Engineer: The target is an ArpU family transcriptional regulator from Listeriaceae.
Target sequence: MNKCKEAERLLFKYNTLLLSLPKRSMPRRTEDNQLKLTKRIAESTMYTEIRQITDAINKLNGDQREVLLAKYVSQKKRTNIEVYMSIGWSESHYYRLKKAALEGFLTAYYAEQTQAKPVMTH
Starting binder: MSAKDYSEEEREVIREVALEFLKEEIKAYKRGEDTSELREIIDRFLKKIGMTYKELVDIYFARNQ

Predicted complex (target, then binder):
């Protein structure tokens, strides 16, 4: 599975996990589009997995985070065309940014996995 | 909502999520804890992909042999 397809699978899983929660419990957005987990999510059985994906999204720059949230983290499925038209970007800029965002997300996600149980240094 | 609303790849992800909740249900059951909320979540996901709880359990134990 290529990096972009793997990232898309994780983001679909993320949205699926969030849909296990009441609508009012969805993550909140700050002014810079970072995600803040609600108290209800912190109490969720799947909190650790939700937090890990959230943290990876939050490491992206604002435009990258915006495009991934618009495309993958929503109550309704959206086509690529719907997303770039609603944001107001050209098709080519959207696809370039989305690719960079998906790859950056996956890199951040796996970096967290290797650091979850760090080896003690001397 | 029906299984036809999801691609096969999407159904695979929903099934994997349901299996994760099933693992947590089994843990809670062994600890003597209430499992009703976990079961309701599982049932919602199974409805989305047109799968029975028995089918999910069968998959879970087949994978953990």
């Amino acid at each position: 599975m290529n990096k972009c397809k793997e990232a898309e699978r994780l983001l679909f899983k993320y949205n699926t996990l969030l849909l296990s929660l009441p609508k009012r419990s969805m993550p909140r957005r700050t002014e810079d589009n970072q995600l803040k987990l609600t108290k209800r999510i912190a109490e969720s059985t799947m909190y650790t997995e939700i937090r890990q994906i959230t943290d990876a999204i939050n490491k992206l720059n604002g435009d990258q985070r915006e495009v991934l949230l618009a495309k993958y983290v929503s109550q309704k499925k959206r086509t690529n065309i719907e997303v770039y038209m609603s944001i107001g970007w050209s098709e080519s800029h959207y696809y370039r940014l989305k690719k960079a965002a998906l790859e950056g997300f996956l890199t951040a996600y796996y970096a967290e996995q290797t650091q979850a149980k760090p080896v003690m240094t001397h | 909502m029906s299984a036809k609303d999801y691609s096969e790849e999407e159904r695979e992800v929903i099934r994997e999520v349901a299996l994760e909740f099933l693992k947590e249900e089994i843990k809670a059951y062994k600890r003597g804890e209430d499992t009703s909320e976990l079961r309701e979540i599982i049932d919602r996901f199974l409805k989305k992909i047109g799968m029975t709880y028995k089918e999910l359990v069968d998959i879970y134990f087949a994978r953990n042999q």
What does E10P do to binding relative to the current lead, which is still the starting binder? E10 sits in helix 1, where it packs on the target's F12 and forms a salt bridge with the target's K77.

Analyst: All structures and binding effects we discuss are computed predictions; none has been measured. The E10P variant is predicted to bind far more weakly than the current lead, which stays in place. The model gives no dependable placement for P10, so its contacts can't be read. A likely reason is that proline suits a helix poorly and also brings no charge to K77.

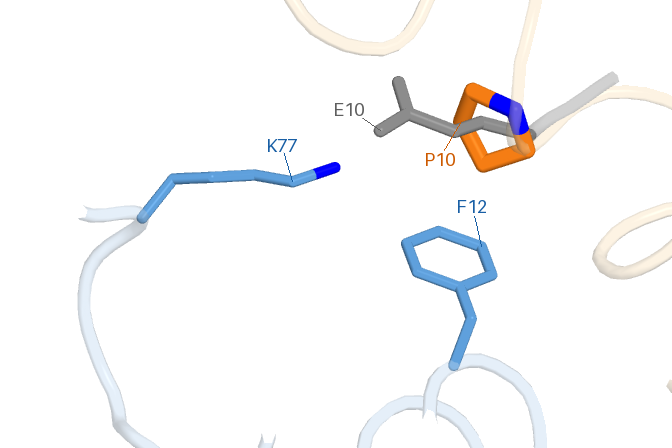
E10P on the binder, with the old side chain in gray, the new one in orange and the target's F12 and K77 in blue. Throughout, dashed lines are the polar contacts of just the one model drawn; the text follows the consensus of the predictions, so the two can differ.

Engineer: Take E10V next. It starts from the same glutamate, with its contacts to F12 and K77 on the target. Does valine make the binder a stronger partner?

Analyst: No, a much weaker one by prediction, and the current lead is unchanged. Again the new side chain has no reliable modelled position. Valine can sit in a helix, so the shared problem may be the missing negative charge opposite the target's K77.

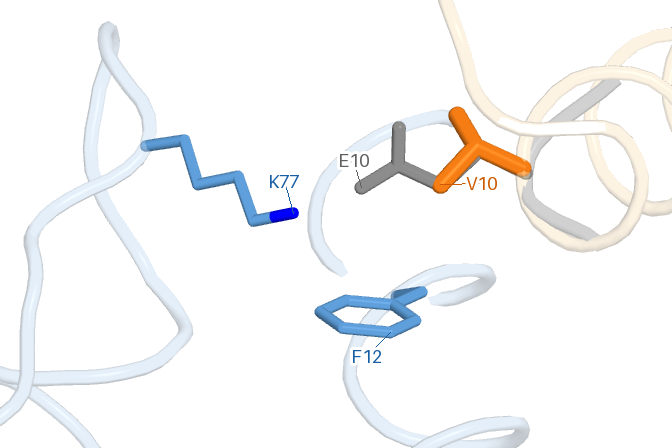
E10V on the binder, with the target's F12 and K77.

Engineer: Now I14L, one turn further along helix 1. I14 packs on the target's F12. Is the leucine version the better binder?

Analyst: No, it's predicted to be the poorer binder, by a clear but not drastic margin, so the current lead stays. L14 still packs on F12, and the binder's F21 even picks up the target's L17. The contact list therefore doesn't explain the loss. Leucine and isoleucine are equally greasy but differently shaped, so a less suitable fit is possible.

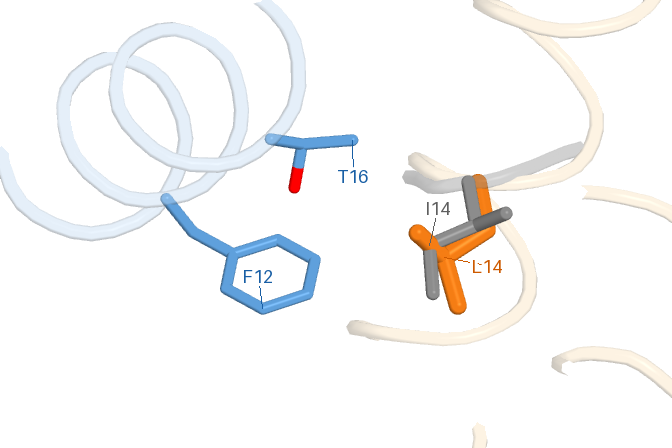
I14L on the binder, with the target's F12 and T16.

Engineer: How does V13I bind compared with the current lead? V13 is in helix 1 and packs on the target's R9, F12 and K13.

Analyst: It's predicted to bind more tightly, so V13I is carried forward and becomes the current lead. I13 keeps all three contacts. Nearby, the binder's E9 now packs on the target's R9 and forms a salt bridge with it. The likely benefit is a slightly larger greasy side chain covering more of the same surface.

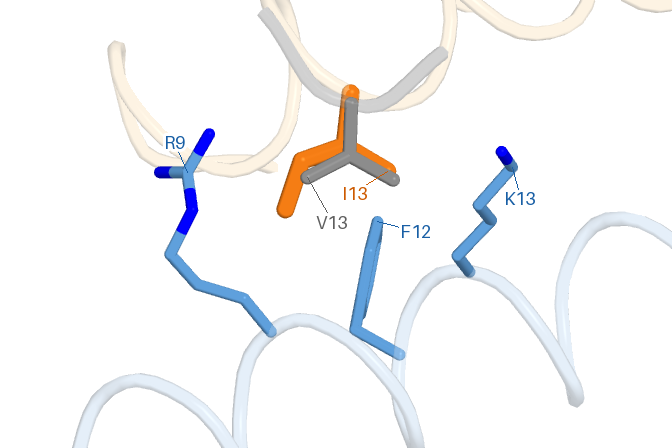
V13I on the binder, with the target's R9, F12 and K13.

Engineer: The next candidate is E9F/V17I/E37I. In the current lead, E9 forms salt bridges with the target's K5 and R9 and packs on R9. V17, also in helix 1, packs on the target's K13, T16 and L17. E37, in helix 2, has a salt bridge with the target's R40. Is this triple a stronger partner?

Analyst: No, a far weaker one by prediction, and it's dropped. F9 still packs on R9, but without a charge to pair. I17 keeps K13 and T16 but not L17, and I37 has no lasting contact. The binder's F21 shifts too, gaining L17 and T45 and losing S20. Giving up two acids that face basic target residues probably hurts, though the three mutations can't be separated.

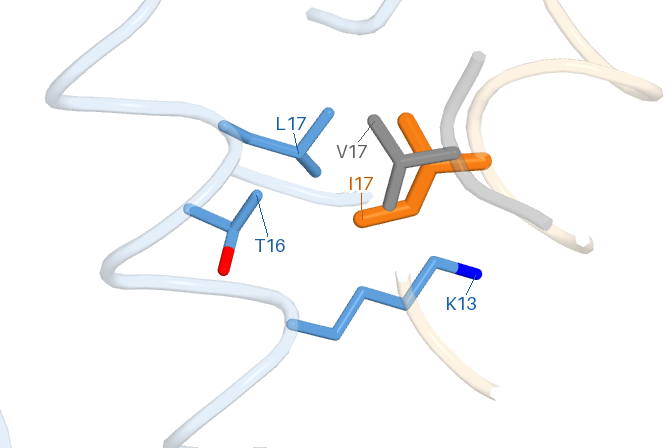
V17I on the binder, with the target's K13, T16 and L17.

Engineer: What about F21W? F21 is in helix 1 and packs on the target's S20 and M46. Is the tryptophan version the better binder?

Analyst: No, the prediction makes it the poorer binder, and the current lead holds. W21 keeps both contacts and adds a hydrogen bond to S20. Elsewhere, the binder's R44 loses its hydrogen bond to the backbone of S20, and E37 loses its salt bridge with R40. Tryptophan's extra bulk may disturb those neighbors, at a cost its own new bond doesn't repay.

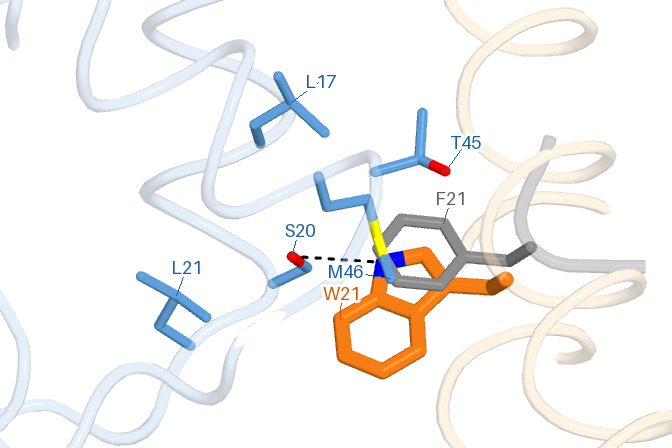
F21W on the binder, with the target's L17, S20, L21, T45 and M46.

Engineer: Then K48M. K48 lies in helix 2 and has no steady contact with the target. How does the methionine variant bind against the current lead?

Analyst: More tightly, according to the prediction, so K48M joins V13I in the current lead. M48 packs on the target's L19. The binder's F21 also gains Y47, and R44 gains a hydrogen bond to the backbone of L19, while E20 loses M46 and E37 loses R40. A greasy side chain beside leucine is a plausible gain over an idle lysine.

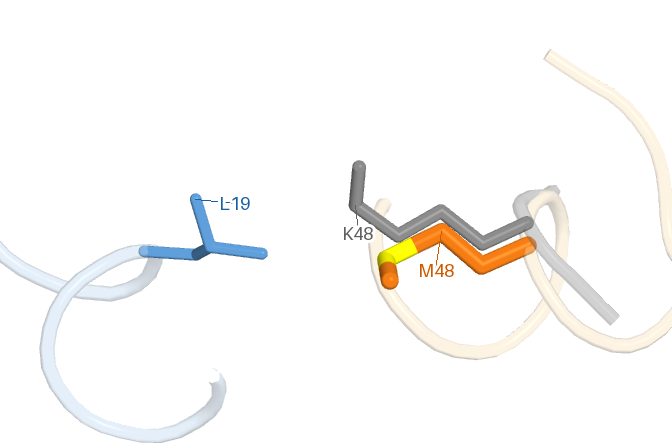
K48M on the binder, with the target's L19.

Engineer: Back to position 10 with E10W. The glutamate still packs on the target's F12 and pairs with K77. Would tryptophan give the target a stronger partner?

Analyst: No, a much weaker one is predicted, and the current lead is kept. W10 does pack on F12, but the salt bridge with K77 is gone, and the binder's Y6 loses its own contact with F12. An aromatic contact apparently doesn't make up for the lost charge.

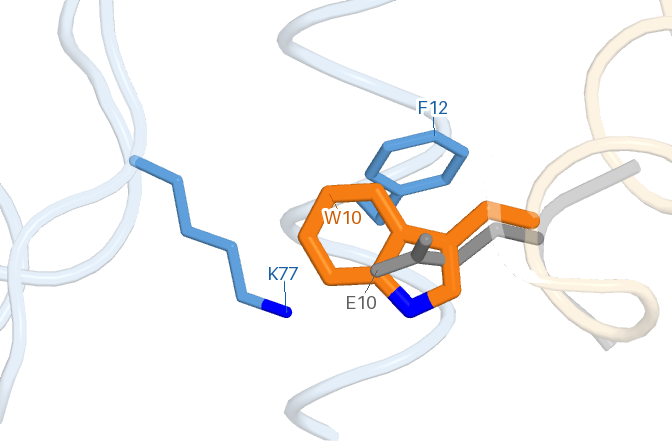
E10W on the binder, with the target's F12 and K77.

Engineer: Next is E24F. E24 is near the end of helix 1 and packs on the target's M46 in the current lead. Is the phenylalanine version the better binder?

Analyst: No, they're predicted to be on par, so the current lead stays without it. F24 packs on both T45 and M46, and E37 regains its salt bridge with R40. Against that, the binder's F21 loses Y47 and M48 loses L19. The greasy gain at position 24 may simply be offset by those losses.

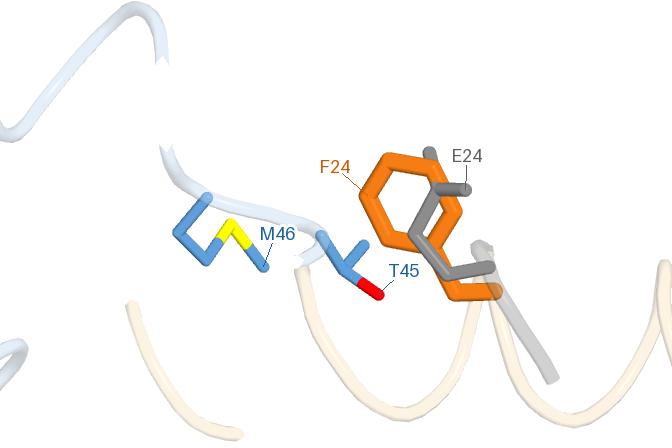
E24F on the binder, with the target's T45 and M46.

Engineer: The same mutation returns in E24F/I41S/F45L. E24 packs on the target's M46. In helix 2, I41 packs on S20, and F45 packs on T16 and S20. How does this combination bind?

Analyst: It's predicted to bind more tightly than the current lead, so all three mutations are carried forward. F24 packs on T45 and M46. S41 still packs on S20 and adds a hydrogen bond to its backbone, while L45 keeps both of F45's contacts. The binder's L38 also reaches T45. Since E24F alone comes out even, the gain probably depends on I41S, F45L or the combination, and the polar serine beside the target's backbone is one plausible contributor.

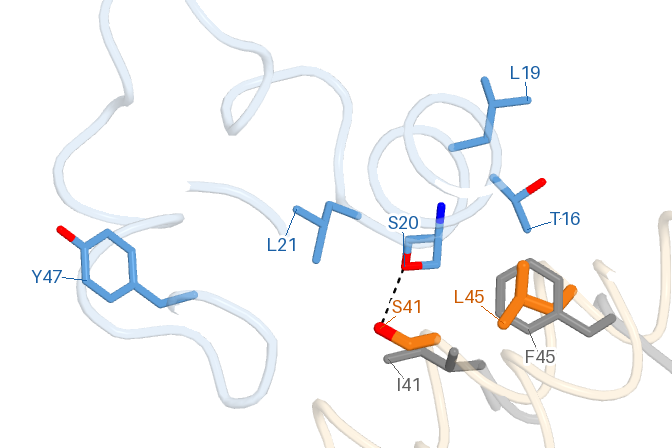
I41S and F45L on the binder, with the target's T16, L19, S20, L21 and Y47.

Engineer: With F24 now in place, consider F24I. The phenylalanine packs on the target's T45 and M46. Does isoleucine make a stronger partner?

Analyst: No, a far weaker one by prediction, so F24 remains. I24 keeps T45 but loses M46. The binder's E9 also loses its salt bridge with K5, and E20 loses the one with K13. Isoleucine is smaller and not aromatic, so it may cover this patch too poorly, with the lost charge pairs adding to the damage.

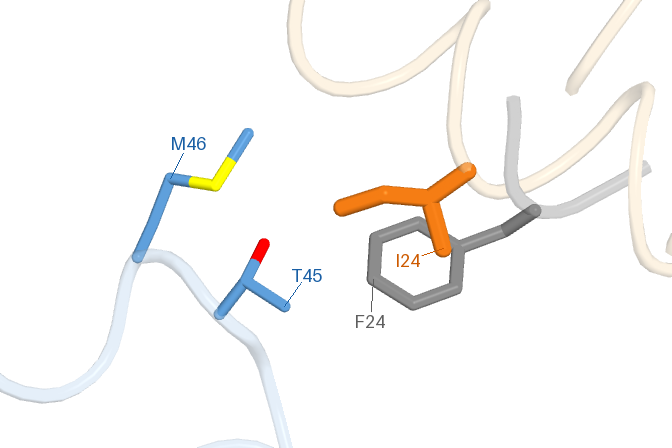
F24I on the binder, with the old binder laid onto the new pose and the target's T45 and M46 shown.

Engineer: I14L comes up again, now on the updated lead, where I14 packs on the target's F12 and T16. Is it the better binder this time?

Analyst: No, it's again predicted to be the poorer binder, by a plain margin, and the current lead stands. L14 keeps both contacts, E37 gains P22, and R44 gains a hydrogen bond to the backbone of L21. As before, the contacts don't account for the loss. A subtler mismatch in side-chain shape remains only a possibility.

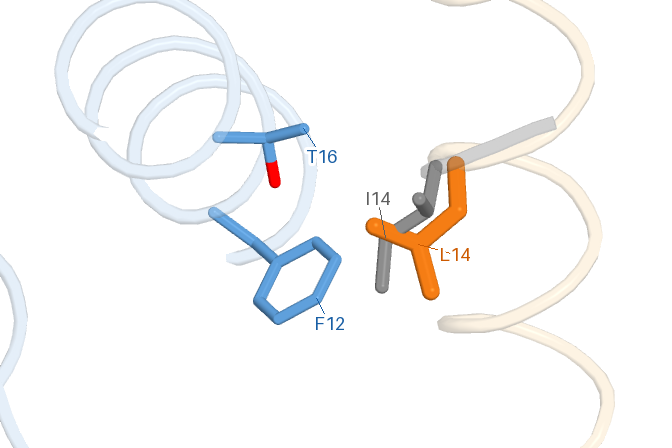
I14L on the binder in the updated lead, with the target's F12 and T16.

Engineer: How does K30R compare? K30 is at the far end of helix 1 and has no steady contact with the target.

Analyst: It's predicted to bind just as the current lead does, so nothing changes. R30 makes no steady contact either. Swapping one positive side chain for another away from the interface would be expected to matter little.

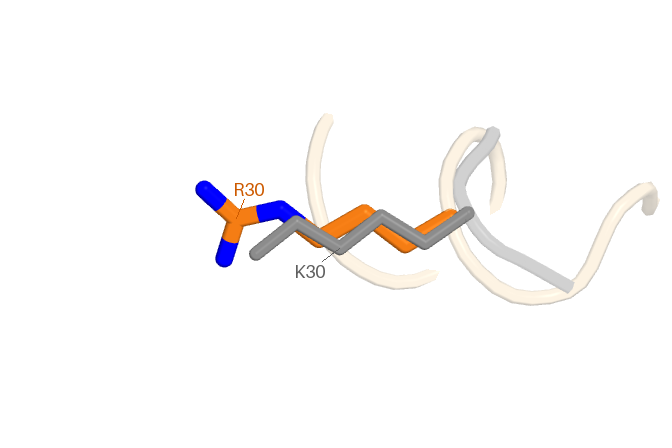
K30R on the binder, with no target residue close enough to be drawn.

Engineer: Now I14K/R44H/M48V. I14 packs on F12 and T16 of the target. R44 hydrogen-bonds to the backbone of S20 and packs on S20 and P22, and M48 packs on L19. Is the triple a stronger partner?

Analyst: No, a much weaker one is predicted, and the current lead stays. The binder settles in a different pose. K14 touches T16 and S20 but not F12, H44 bonds to the backbone of S20 and L21 and packs on P22, and V48 has no steady contact. Placing a charged lysine where a greasy residue met F12 is a likely problem, but the shares can't be divided.

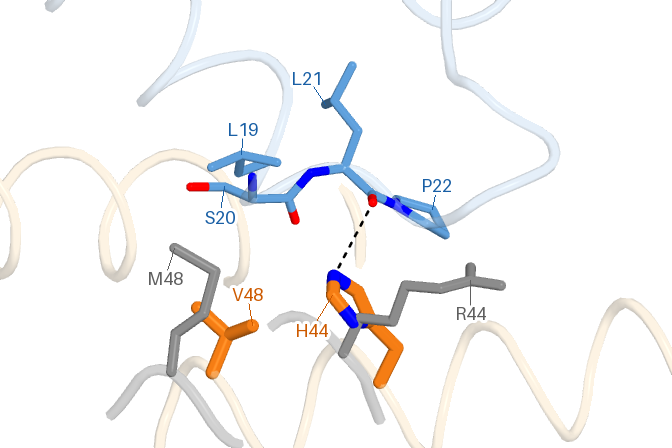
R44H and M48V on the binder, with the old binder laid onto the new pose and the target's L19, S20, L21 and P22 shown.

Engineer: Next, E10L/I13M/R44K. E10 packs on F12 and pairs with K77, I13 packs on R9, F12 and K13, and R44 holds S20 and P22 as before. Is this version the better binder?

Analyst: No, it's predicted to be a far poorer binder, so it's set aside. None of the three new side chains has a trustworthy modelled position. Losing the charge opposite K77 fits the earlier results at position 10, but I13M and R44K can't be judged separately.

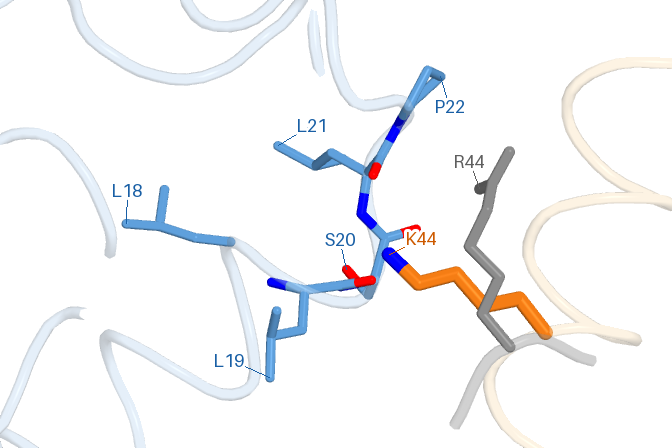
R44K on the binder, laid onto the earlier design's pose, with the target's L18, L19, S20, L21 and P22.

Engineer: And E10W/R44V/L45E? E10 and R44 have the contacts just described, and L45 packs on the target's T16 and S20. How does it bind?

Analyst: Far more weakly than the current lead, by prediction, and the lead is unchanged. The new side chains can't be placed with any confidence. E10W is already predicted to be harmful alone, so it probably contributes here. What R44V and L45E add is unknown.

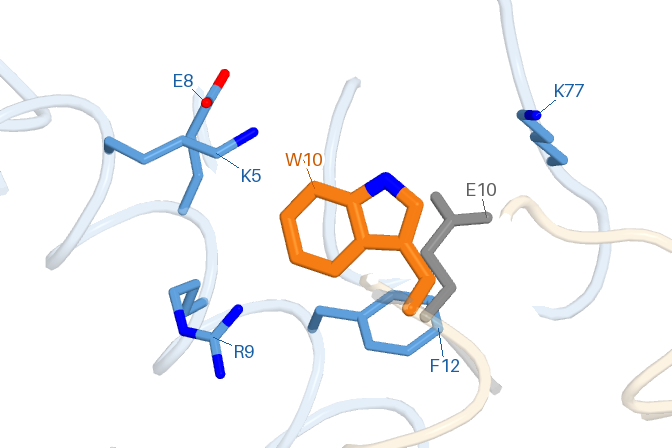
E10W on the binder, with the target's K5, E8, R9, F12 and K77.

Engineer: Consider M1N, at the binder's first residue, in a loop with no steady target contact. Would it be a stronger partner?

Analyst: No, an equivalent one is predicted, so the current lead keeps M1. N1 makes no steady contact either, which probably explains the neutral result.

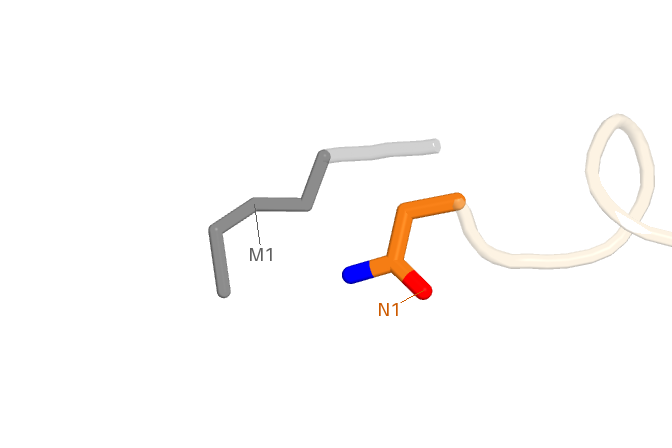
M1N on the binder, with the old binder laid onto the new pose and no target residue close enough to be drawn.

Engineer: What about Y6L/I13F/F24L? Y6, in the loop before helix 1, packs on the target's F12. I13 packs on R9, F12 and K13, and F24 on T45 and M46. Is this the better binder?

Analyst: No, it's predicted to be a far poorer binder, and the current lead stands. L6 has no steady contact, F13 loses R9, and L24 only grazes T45 and M46. The binder's E9 also loses its contacts with K5 and R9. F21 gains L17 and M1 gains a backbone hydrogen bond with Q75, but losing aromatic cover at 6 and 24 may outweigh that. The individual effects remain mixed together.

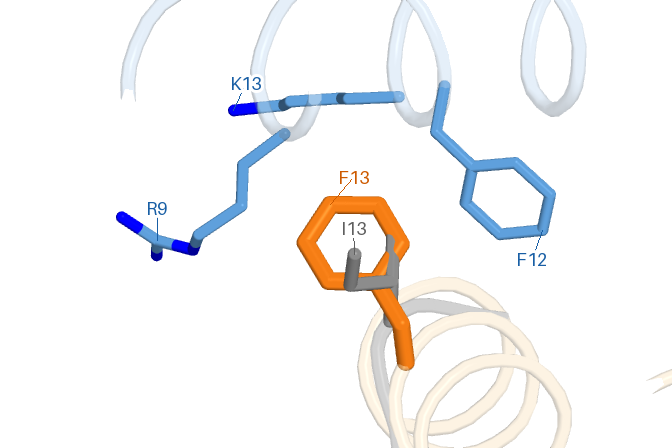
I13F on the binder, with the target's R9, F12 and K13.

Engineer: So which design comes out on top?

Analyst: The one carrying V13I, K48M, E24F, I41S and F45L, predicted to bind far more tightly than the starting binder.
Best design: MSAKDYSEEEREIIREVALEFLKFEIKAYKRGEDTSELRESIDRLLKMIGMTYKELVDIYFARNQ

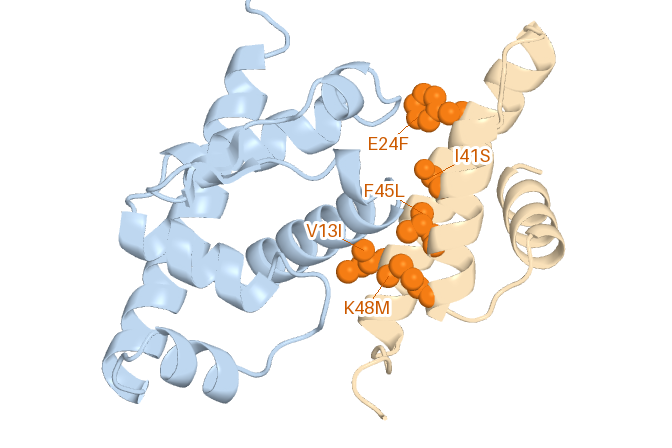
The whole complex, with the target in pale blue, the binder in pale orange and the side chains that differ from the start as orange spheres.

Engineer: What does this target want from a binder?

Analyst: The predictions favor acids facing its basic residues: E9 toward K5 and R9, E10 toward K77, and E20 toward K13. E10 has the clearest support, since proline, valine and tryptophan each do badly there alone.

Between those acids, helix 1 needs greasy side chains. Isoleucine is favored at 13 over valine, and at 14 over leucine. V17 covers K13, T16 and L17, though its replacement was tried only alongside others. Y6 covers F12, with the same caveat. Phenylalanine is favored over tryptophan at 21. At 24 it's favored over isoleucine, though glutamate matched it in an earlier background.

On helix 2, methionine at 48 suits L19 better than lysine. S41 and R44 both bond to the backbone of S20, while L45 packs on T16 and S20. Those three look worth keeping, but their separate contributions are unresolved.

The main things to avoid are removing the charge at 10, trimming F24 to isoleucine, and assuming that a larger side chain or an extra contact always helps. Positions 1 and 30, away from the interface, appear tolerant of the changes tried.